# Side-chain swaps in a minibinder against a metal ABC transporter ATP-binding protein

The starting design is a 94-residue minibinder that lays three helices against the ATP-binding protein of a metal ABC transporter from Candidatus Bathyarchaeota.

Target: MQKAYLIQSWFFLGRREAHRLSTLENEENILKVTDLNVKLQNQPILEHVNFTLKKGTTLSVLGPNGAGKSVMFRVLLNLLPHKGKVEWAEKVKIGYVPQNVAVSDIPISVREFLSIGKNECDPKVALSLVKLNDAKILDKRLGVLSGGELRRVLIAWALIDNPNVLLLDEPTTGVDVGSEEPIFLMLDGVKKSNKMTILLITHDIHIVQEYSDFLLALNKCVTFFGKSAEIANMETQQAIYGEPVCVETVRSEG

Starting design: NLWKQFFIILKALKKKADKDDDDDEDIEFFLFMIGYIIREMADNSDNPEEFEEMLEELKELMEAVNDEDFKEFKEILEEFMERFEELVKKIEKQ

In silico complex, binder last:
């Protein structure tokens, strides 16, 4: 049991199939999180977090720095212990792009990087998925890429094994101002063509309005969970940007 | 050429650990990539149990990074690299 569990636990690292507890009857959800609690170094980081993620939708996560957003991703990837339940649907493959990747010291070309894992994927095909069609990029080292180029390459790597879920942690980190929208336009295209489900950490309300179906506002606890269109409401903006007031699970209209 | 890419990543990871600085923000991503590669090898293997010890060591590496215990990280990484080399030799003989 314990050794088989270890192999299953690593299914959530990178581009791999997830092993899960069955959700009862709701085939429209790909993820259900129930009463999630996390402490790190005896400090409460997440408290009583509840939400669902519907197949084929984008859920954006907003919140201040230190709100527990990236910790939640690590829990969803089975990288951190937790209390409560994290339940994925059957046959989930997760692609993950972390917020911070320092690649300057790595003597690895884009071609070599994109060949990691499955040998069946053509690096040119992977780059075309993210709108990088210049063949010269294959021979560049990761460390000399622009911020936008690096982000597209990381996303290409996450997409190579045909995941049905993407976890994106601030995917425009290091991208020049004004160059963020093209990345989200590309992601929206991938979502539609592959029937992708996306969980997106972002700080940008305009990205939430334009590219998200649902919004989870987080500051240790859930301060809002609902349709992204509700971000225009003053009560919703107060829940996101005002003093932290944790919602009861019943109030989040669950 | 999966084995060549894996060694490149392992060498990069060892070099970062040997520097003994606070440049650990990409160590988690490298461990992430290594975990994916091990999964692919296990999925394509007739004896996936041969990868269980490497997966356990990878978990210990991740815990060492989370605890900022880089002395233990370096020790576990050395054992990990030795086990990987032994496994590659077995596969190449087949």
């Amino acid at each position: 049991m314990q050794k088989a569990y270890l192999i299953q636990s690593w299914f959530f690292l990178g581009r791999r199939e997830a092993h899960r507890l069955s959700t009862l009857e709701n085939e429209e959800n790909i993820l259900k999180v129930t009463d999630l609690n996390v402490k790190l170094q005896n400090q409460p980081i997440l408290e009583h977090v509840n939400f669902t993620l519907k197949k084929g939708t984008t859920l954006s996560v907003l919140g201040p720095n230190g709100a527990g957003k990236s910790v939640m991703f690590r829990v969803l990837l089975n990288l951190l212990p937790h209390k409560g339940k994290v339940e994925w649907a059957e046959k989930v493959k997760i692609g993950y792009v972390p917020q911070n990747v320092a690649v300057s010291d790595i003597p690895i070309s884009v071609r070599e990087f994109l060949s990691i894992g499955k040998n069946e994927c053509d690096p040119k095909v992977a780059l075309s998925l993210v709108k990088l069609n210049d063949a010269k990029i294959l021979d560049k080292r990761l460390g000399v890429l622009s911020g936008g180029e690096l982000r597209r390459v990381l996303i290409a790597w996450a997409l190579i094994d045909n995941p049905n879920v993407l976890l994106l942690d601030e995917p425009t980190t290091g991208v020049d101002v004004g160059s963020e929208e093209p990345i989200f336009l590309m992601l929206d295209g991938v979502k539609k063509s592959n029937k992708m489900t996306i969980l997106l950490i972002t700080h940008d309300i305009h990205i939430v309005q334009e590219y998200s179906d649902f919004l989870l506002a987080l500051n240790k606890c859930v301060t809002f969970f609902g349709k992204s269109a509700e971000i225009a409401n003053m009560e919703t903006q107060q829940a996101i940007y005002g003093e932290p007031v944790c919602v009861e699970t019943v109030r989040s209209e669950g | 050429n999966l084995w060549k890419q894996f060694f490149i990543i392992l060498k990069a990871l060892k070099k970062k650990a040997d520097k003994d600085d606070d440049d650990d923000e990409d160590i988690e991503f490298f461990l992430f990539m290594i975990g994916y590669i091990i999964r692919e090898m296990a999925d394509n293997s007739d004896n996936p149990e041969e990868f269980e010890e490497m997966l356990e060591e990878l978990k210990e590496l991740m815990e060492a990074v989370n605890d900022e215990d880089f002395k233990e990280f370096k020790e576990i990484l050395e054992e990990f690299m030795e086990r990987f080399e032994e496994l590659v030799k077995k596969i190449e003989k087949q």

Helix 2 forms the middle of the interface, with Phe29 and Met33 against a hydrophobic patch around target Phe113 and Trp157. On helix 1, Lys16 and Lys19 form salt bridges to target Asp105, while helix 3 rests on the target's N-terminal stretch and Leu79. All structures and binding outcomes here are computed, and none has been measured.

## D26E/K59R

Against the starting design, this variant ties on predicted affinity. Binder Glu26 sits on target Ala102 as the aspartate does. Position 59 leaves target Trp10, and the arginine only grazes the target's Asn78–Pro81 loop. Both swaps preserve charge, and neither is kept.

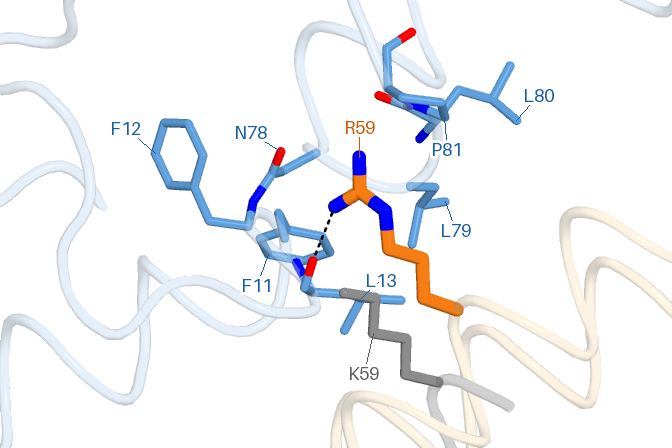
K59R beside target Phe11, Phe12 and Asn78–Pro81, with the old side chain gray, the new one orange and target residues blue. Only one of the repeated predictions is pictured each time, with dashes for its possible hydrogen bonds; only those that persist from model to model count as bonds in the text.

## F32M

The computed effect of F32M on binding is neutral. On helix 2, Met32 retains the ring's contact with target Tyr96 and also reaches target Phe11 and Phe12, while binder Arg39 loses that Phe11 contact. A flexible hydrophobic side chain seems an adequate substitute, but Phe32 stays.

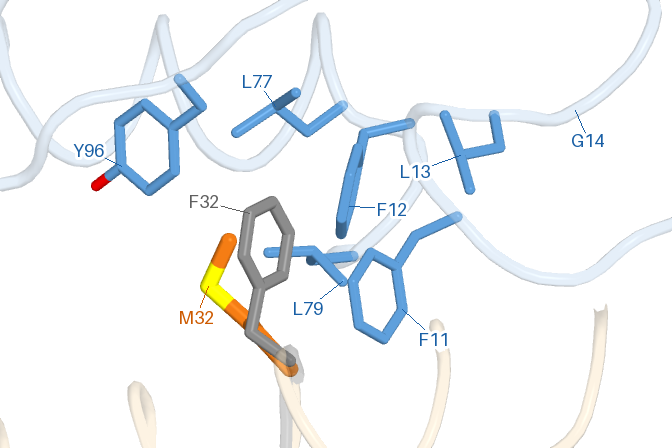
F32M among target Phe11, Phe12, Leu77, Leu79 and Tyr96.

## I8S/E52D

The I8S/E52D form is predicted to grip the target about as tightly. The pose shifts: binder position 8 gives up target Ile108 and just brushes Pro107, while position 52 goes from packing against target Lys3 and Ile7 to skimming Lys3. Those original contacts look dispensable, though neither swap is kept.

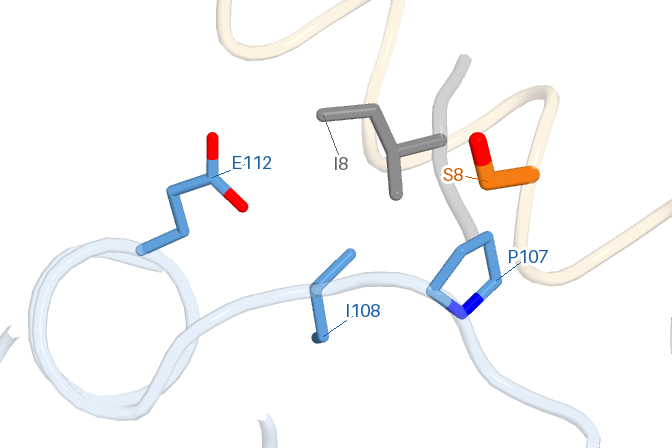
I8S near target Pro107, Ile108 and Glu112.

## K16R/E25D

After K16R/E25D, the binder is expected to bind much as before. Binder Arg16 keeps the salt bridge to target Asp105 and adds a hydrogen bond to the Ala102 backbone. Binder Asp25 hydrogen-bonds to target Asn100, which Glu25 hardly reaches. The extra bonds bring no clear gain, perhaps because water competes for these groups, and the swaps are dropped.

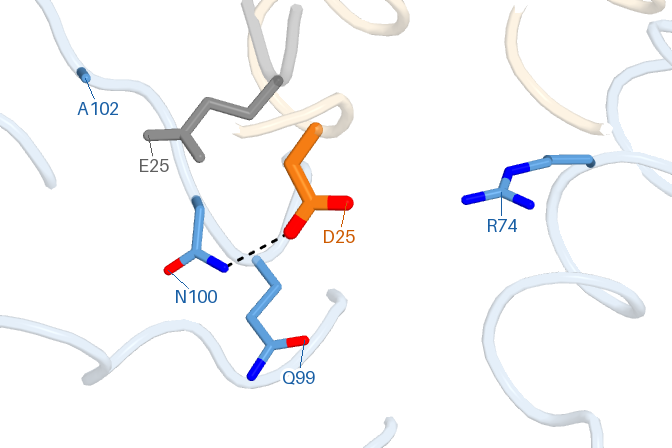
E25D beside target Arg74, Gln99, Asn100 and Ala102.

## F30N

Of the working design and the F30N variant, the better predicted binder is the working design, by far. Binder Phe30 rests on target Ile106, whereas the variant cannot be placed reliably. Putting a small polar amide at a hydrophobic contact is the likely problem.

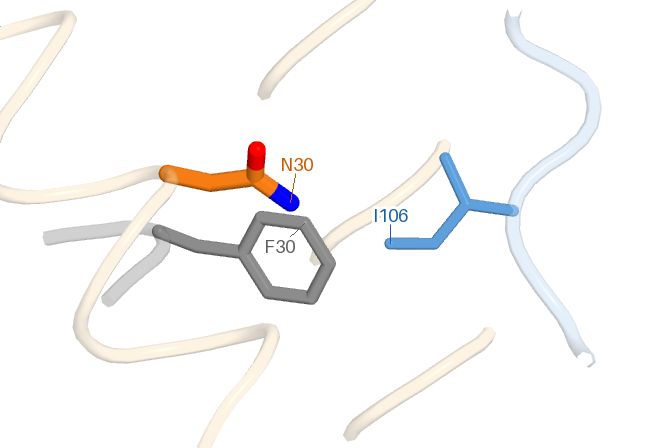
F30N by target Ile106, with the variant laid onto the earlier pose.

## D26T

Against the working design, D26T wins on predicted affinity. Binder Thr26 still rests on target Ala102 and now hydrogen-bonds to its backbone. Threonine's hydroxyl can donate a hydrogen bond, which the charged aspartate and glutamate cannot, and that may explain the gain. Binder Phe29 and Phe32 also pick up target Tyr96 and Phe12, respectively. D26T joins the working design.

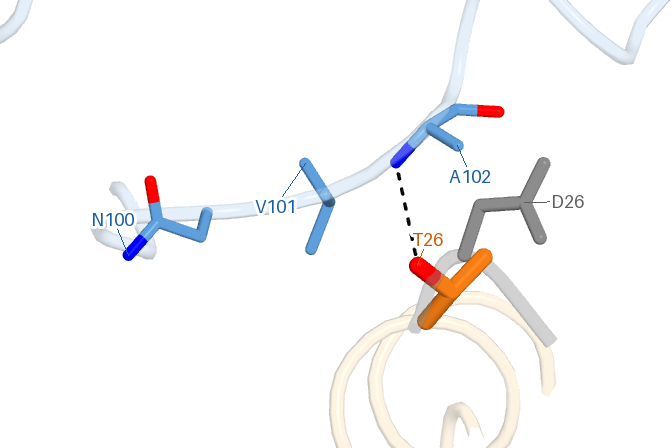
D26T beside target Asn100, Val101 and Ala102.

## F29E

The computed effect of F29E is strongly unfavorable. Binder Phe29 nestles among target Tyr96, Pro98, Val101, Val103, Leu154 and Trp157, and with glutamate no dependable pose emerges. This greasy pocket probably offers a carboxylate little in return for shedding its water.

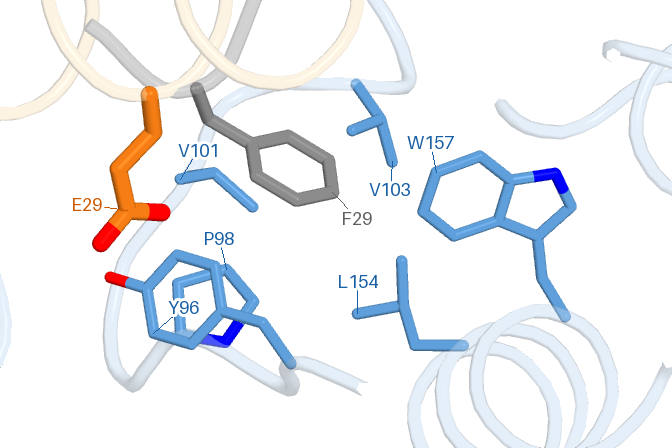
F29E laid onto the earlier pose, among target Tyr96, Pro98, Val101, Val103, Leu154 and Trp157.

## E25P

The E25P form is modelled as holding on about as tightly as the working design. Binder Glu25 only grazes target Asn100, and proline is similarly loose against target Gln99–Val101, so there seems to be little to lose. Glu25 stays.

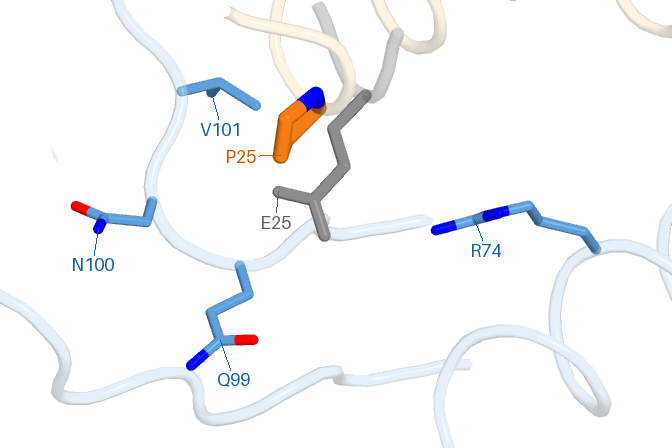
E25P near target Arg74, Gln99, Asn100 and Val101.

## F30L

After F30L, predicted binding is essentially unchanged. Binder Leu30 keeps target Ile106 but not Val103. Elsewhere, binder Gln5 gains hydrogen bonds to the target backbone, and binder Tyr36 switches its hydrogen bond from target Asp161 to the Ile94 backbone. Set beside F30N, this suggests that position 30 needs hydrophobicity more than a ring. Phe30 remains.

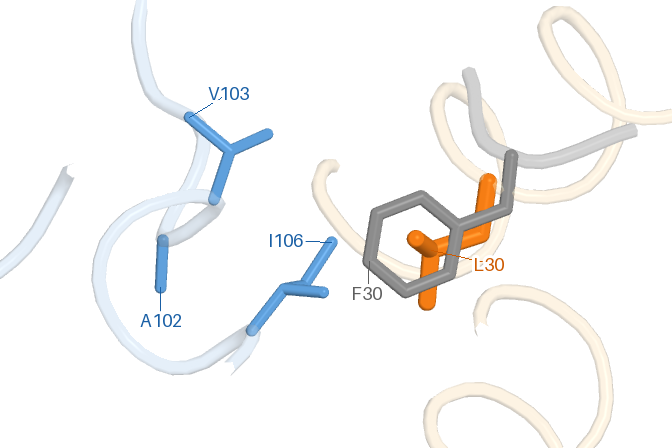
F30L beside target Ala102, Val103 and Ile106.

## E40K

Between the working design and E40K, neither is the better predicted binder. Like the glutamate, binder Lys40 touches target Gly117. It adds hydrogen bonds to that backbone and to target Asn119, plus a salt bridge to target Asp161. However, the pose shifts and binder Lys16 loses its bridge to target Asp105, possibly cancelling the gain. The swap is left out.

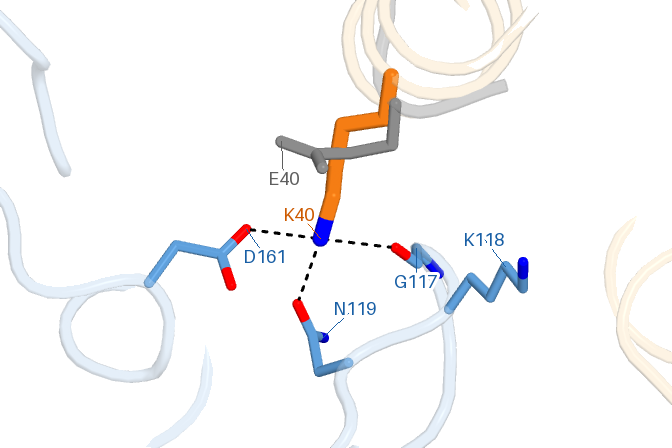
E40K near target Gly117, Lys118, Asn119 and Asp161.

## Q5D

The Q5D variant beats the working design on predicted affinity. On helix 1, Gln5 lies against target Glu112 and Ile116. Aspartate keeps Ile116 and hydrogen-bonds to the target's Gly117 backbone. A short carboxylate plausibly suits a backbone NH in this loop, although Gln5 also bonds to Gly117 in the F30L tie, so the bond alone may not explain it. Q5D is carried forward with D26T.

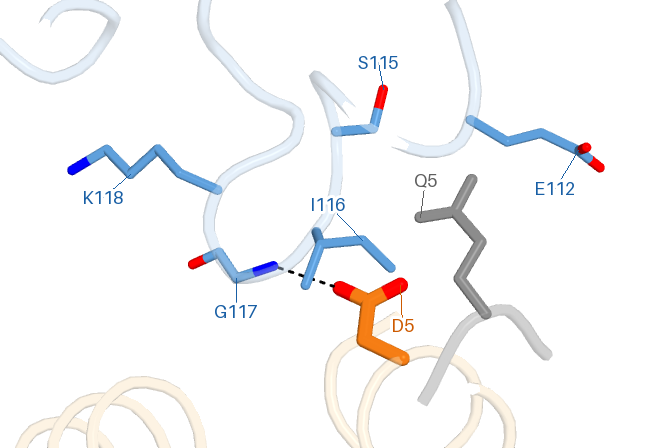
Q5D beside target Glu112 and Ser115–Lys118.

## I9S

I9S has an unfavorable computed effect on binding. Binder Ile9 packs against target Ile116, while serine, in a shifted pose, only skims target Asp105–Pro107. Binder Ala12 also loses target Ile106. The isoleucine's hydrophobic bulk probably helps seat helix 1.

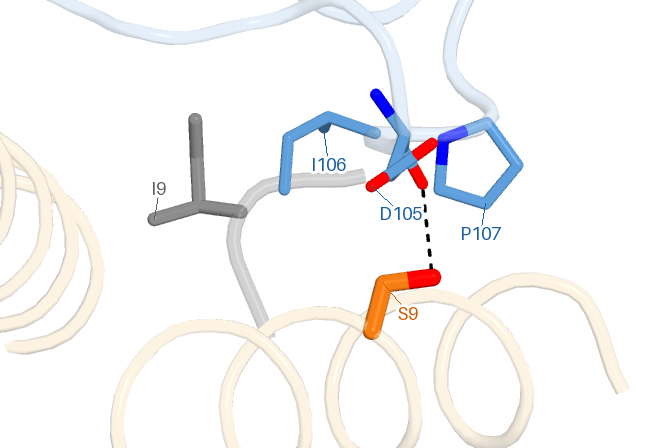
I9S near target Asp105, Ile106 and Pro107, with the old binder laid onto the new pose.

## Y36F/L58T

The Y36F/L58T form is predicted to grip less tightly. Binder Phe36 touches target Trp157 and Asp161 but lacks the hydroxyl that bonds tyrosine to Asp161. On helix 3, Leu58's packing against target Trp10 gives way to a faint threonine contact with target Phe12. Either loss could be responsible, and neither swap is kept.

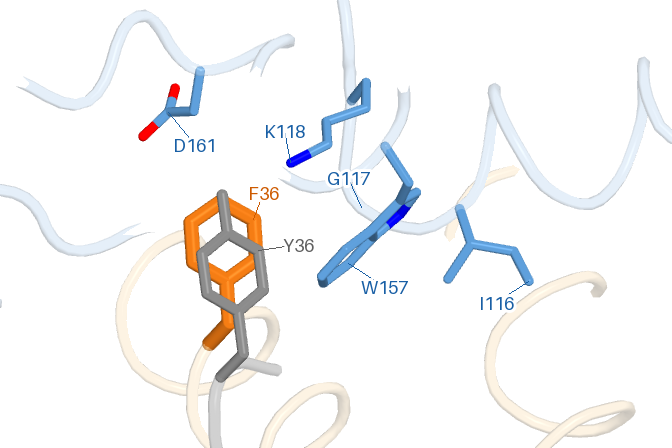
Y36F among target Ile116–Lys118, Trp157 and Asp161.

## A12L/D67E

After A12L/D67E, the binder is expected to bind tighter. Binder Leu12 offers target Ile106 a larger hydrophobic surface than alanine does. Binder Asp67 hardly reaches target Gln41, but the longer glutamate packs against target Leu40 and Gln41, with backbone hydrogen bonds to the latter.

The pose shifts too, bringing binder Leu55, Glu63 and Asn66 onto target Phe11, Pro81 and Arg74, respectively, while binder Ile8 and Thr26 lose some packing. The credit cannot be divided between the swaps, and both join the working design.

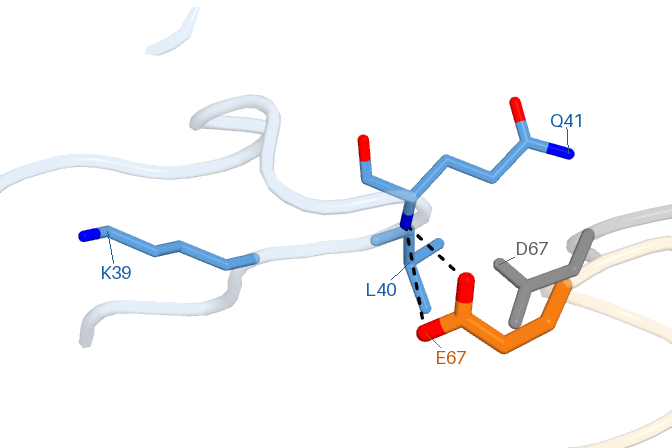
D67E beside target Lys39, Leu40 and Gln41.

## E25P on the updated working design

Of the working design and this E25P variant, the predictions prefer the working design. Binder Glu25 now packs against target Asn100 and hydrogen-bonds to it, whereas proline scarcely touches it. The earlier tie probably differs because glutamate has little contact to lose in that pose. A swap's effect can depend on the rest of the design.

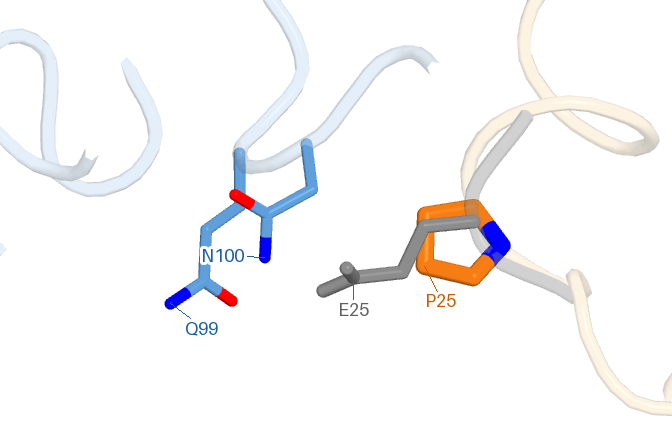
E25P beside target Gln99 and Asn100.

## The final design and what the target wants

The best design carries Q5D/A12L/D26T/D67E. It is predicted to bind far better than the start, with a confidently modelled interface.

Final design: NLWKDFFIILKLLKKKADKDDDDDETIEFFLFMIGYIIREMADNSDNPEEFEEMLEELKELMEAVNEEDFKEFKEILEEFMERFEELVKKIEKQ

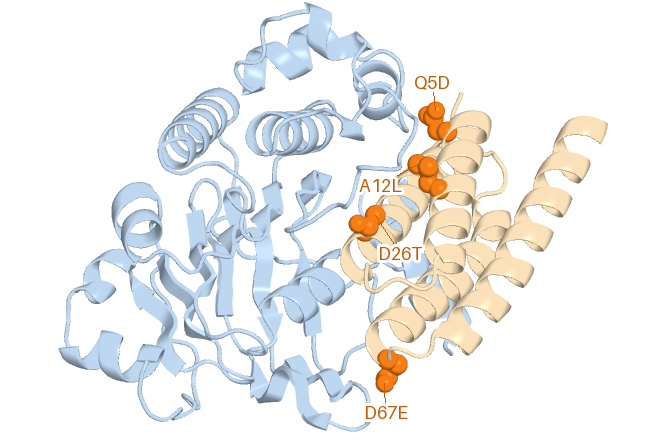
The final complex, with the target pale blue, the binder pale orange and the Q5D/A12L/D26T/D67E side chains as orange spheres.

The predictions favor a hydrophobic center: binder Phe29 in the pocket around target Trp157, phenylalanine or leucine at position 30 against target Ile106, and Ile9 against target Ile116. Binder position 32 accepts phenylalanine or methionine.

Around that center, they favor polar residues that meet the target's backbone, namely binder Asp5 at Gly117 and Thr26 at Ala102. Binder Leu12 and Glu67 are supported only as a pair, as is keeping Tyr36 and Leu58.

They argue against a negative charge at binder position 29, small polar residues at 9 or 30, and proline at 25 once Glu25 engages target Asn100. Extra hydrogen bonds or salt bridges do not reliably improve predicted binding, so judge each swap across the whole interface.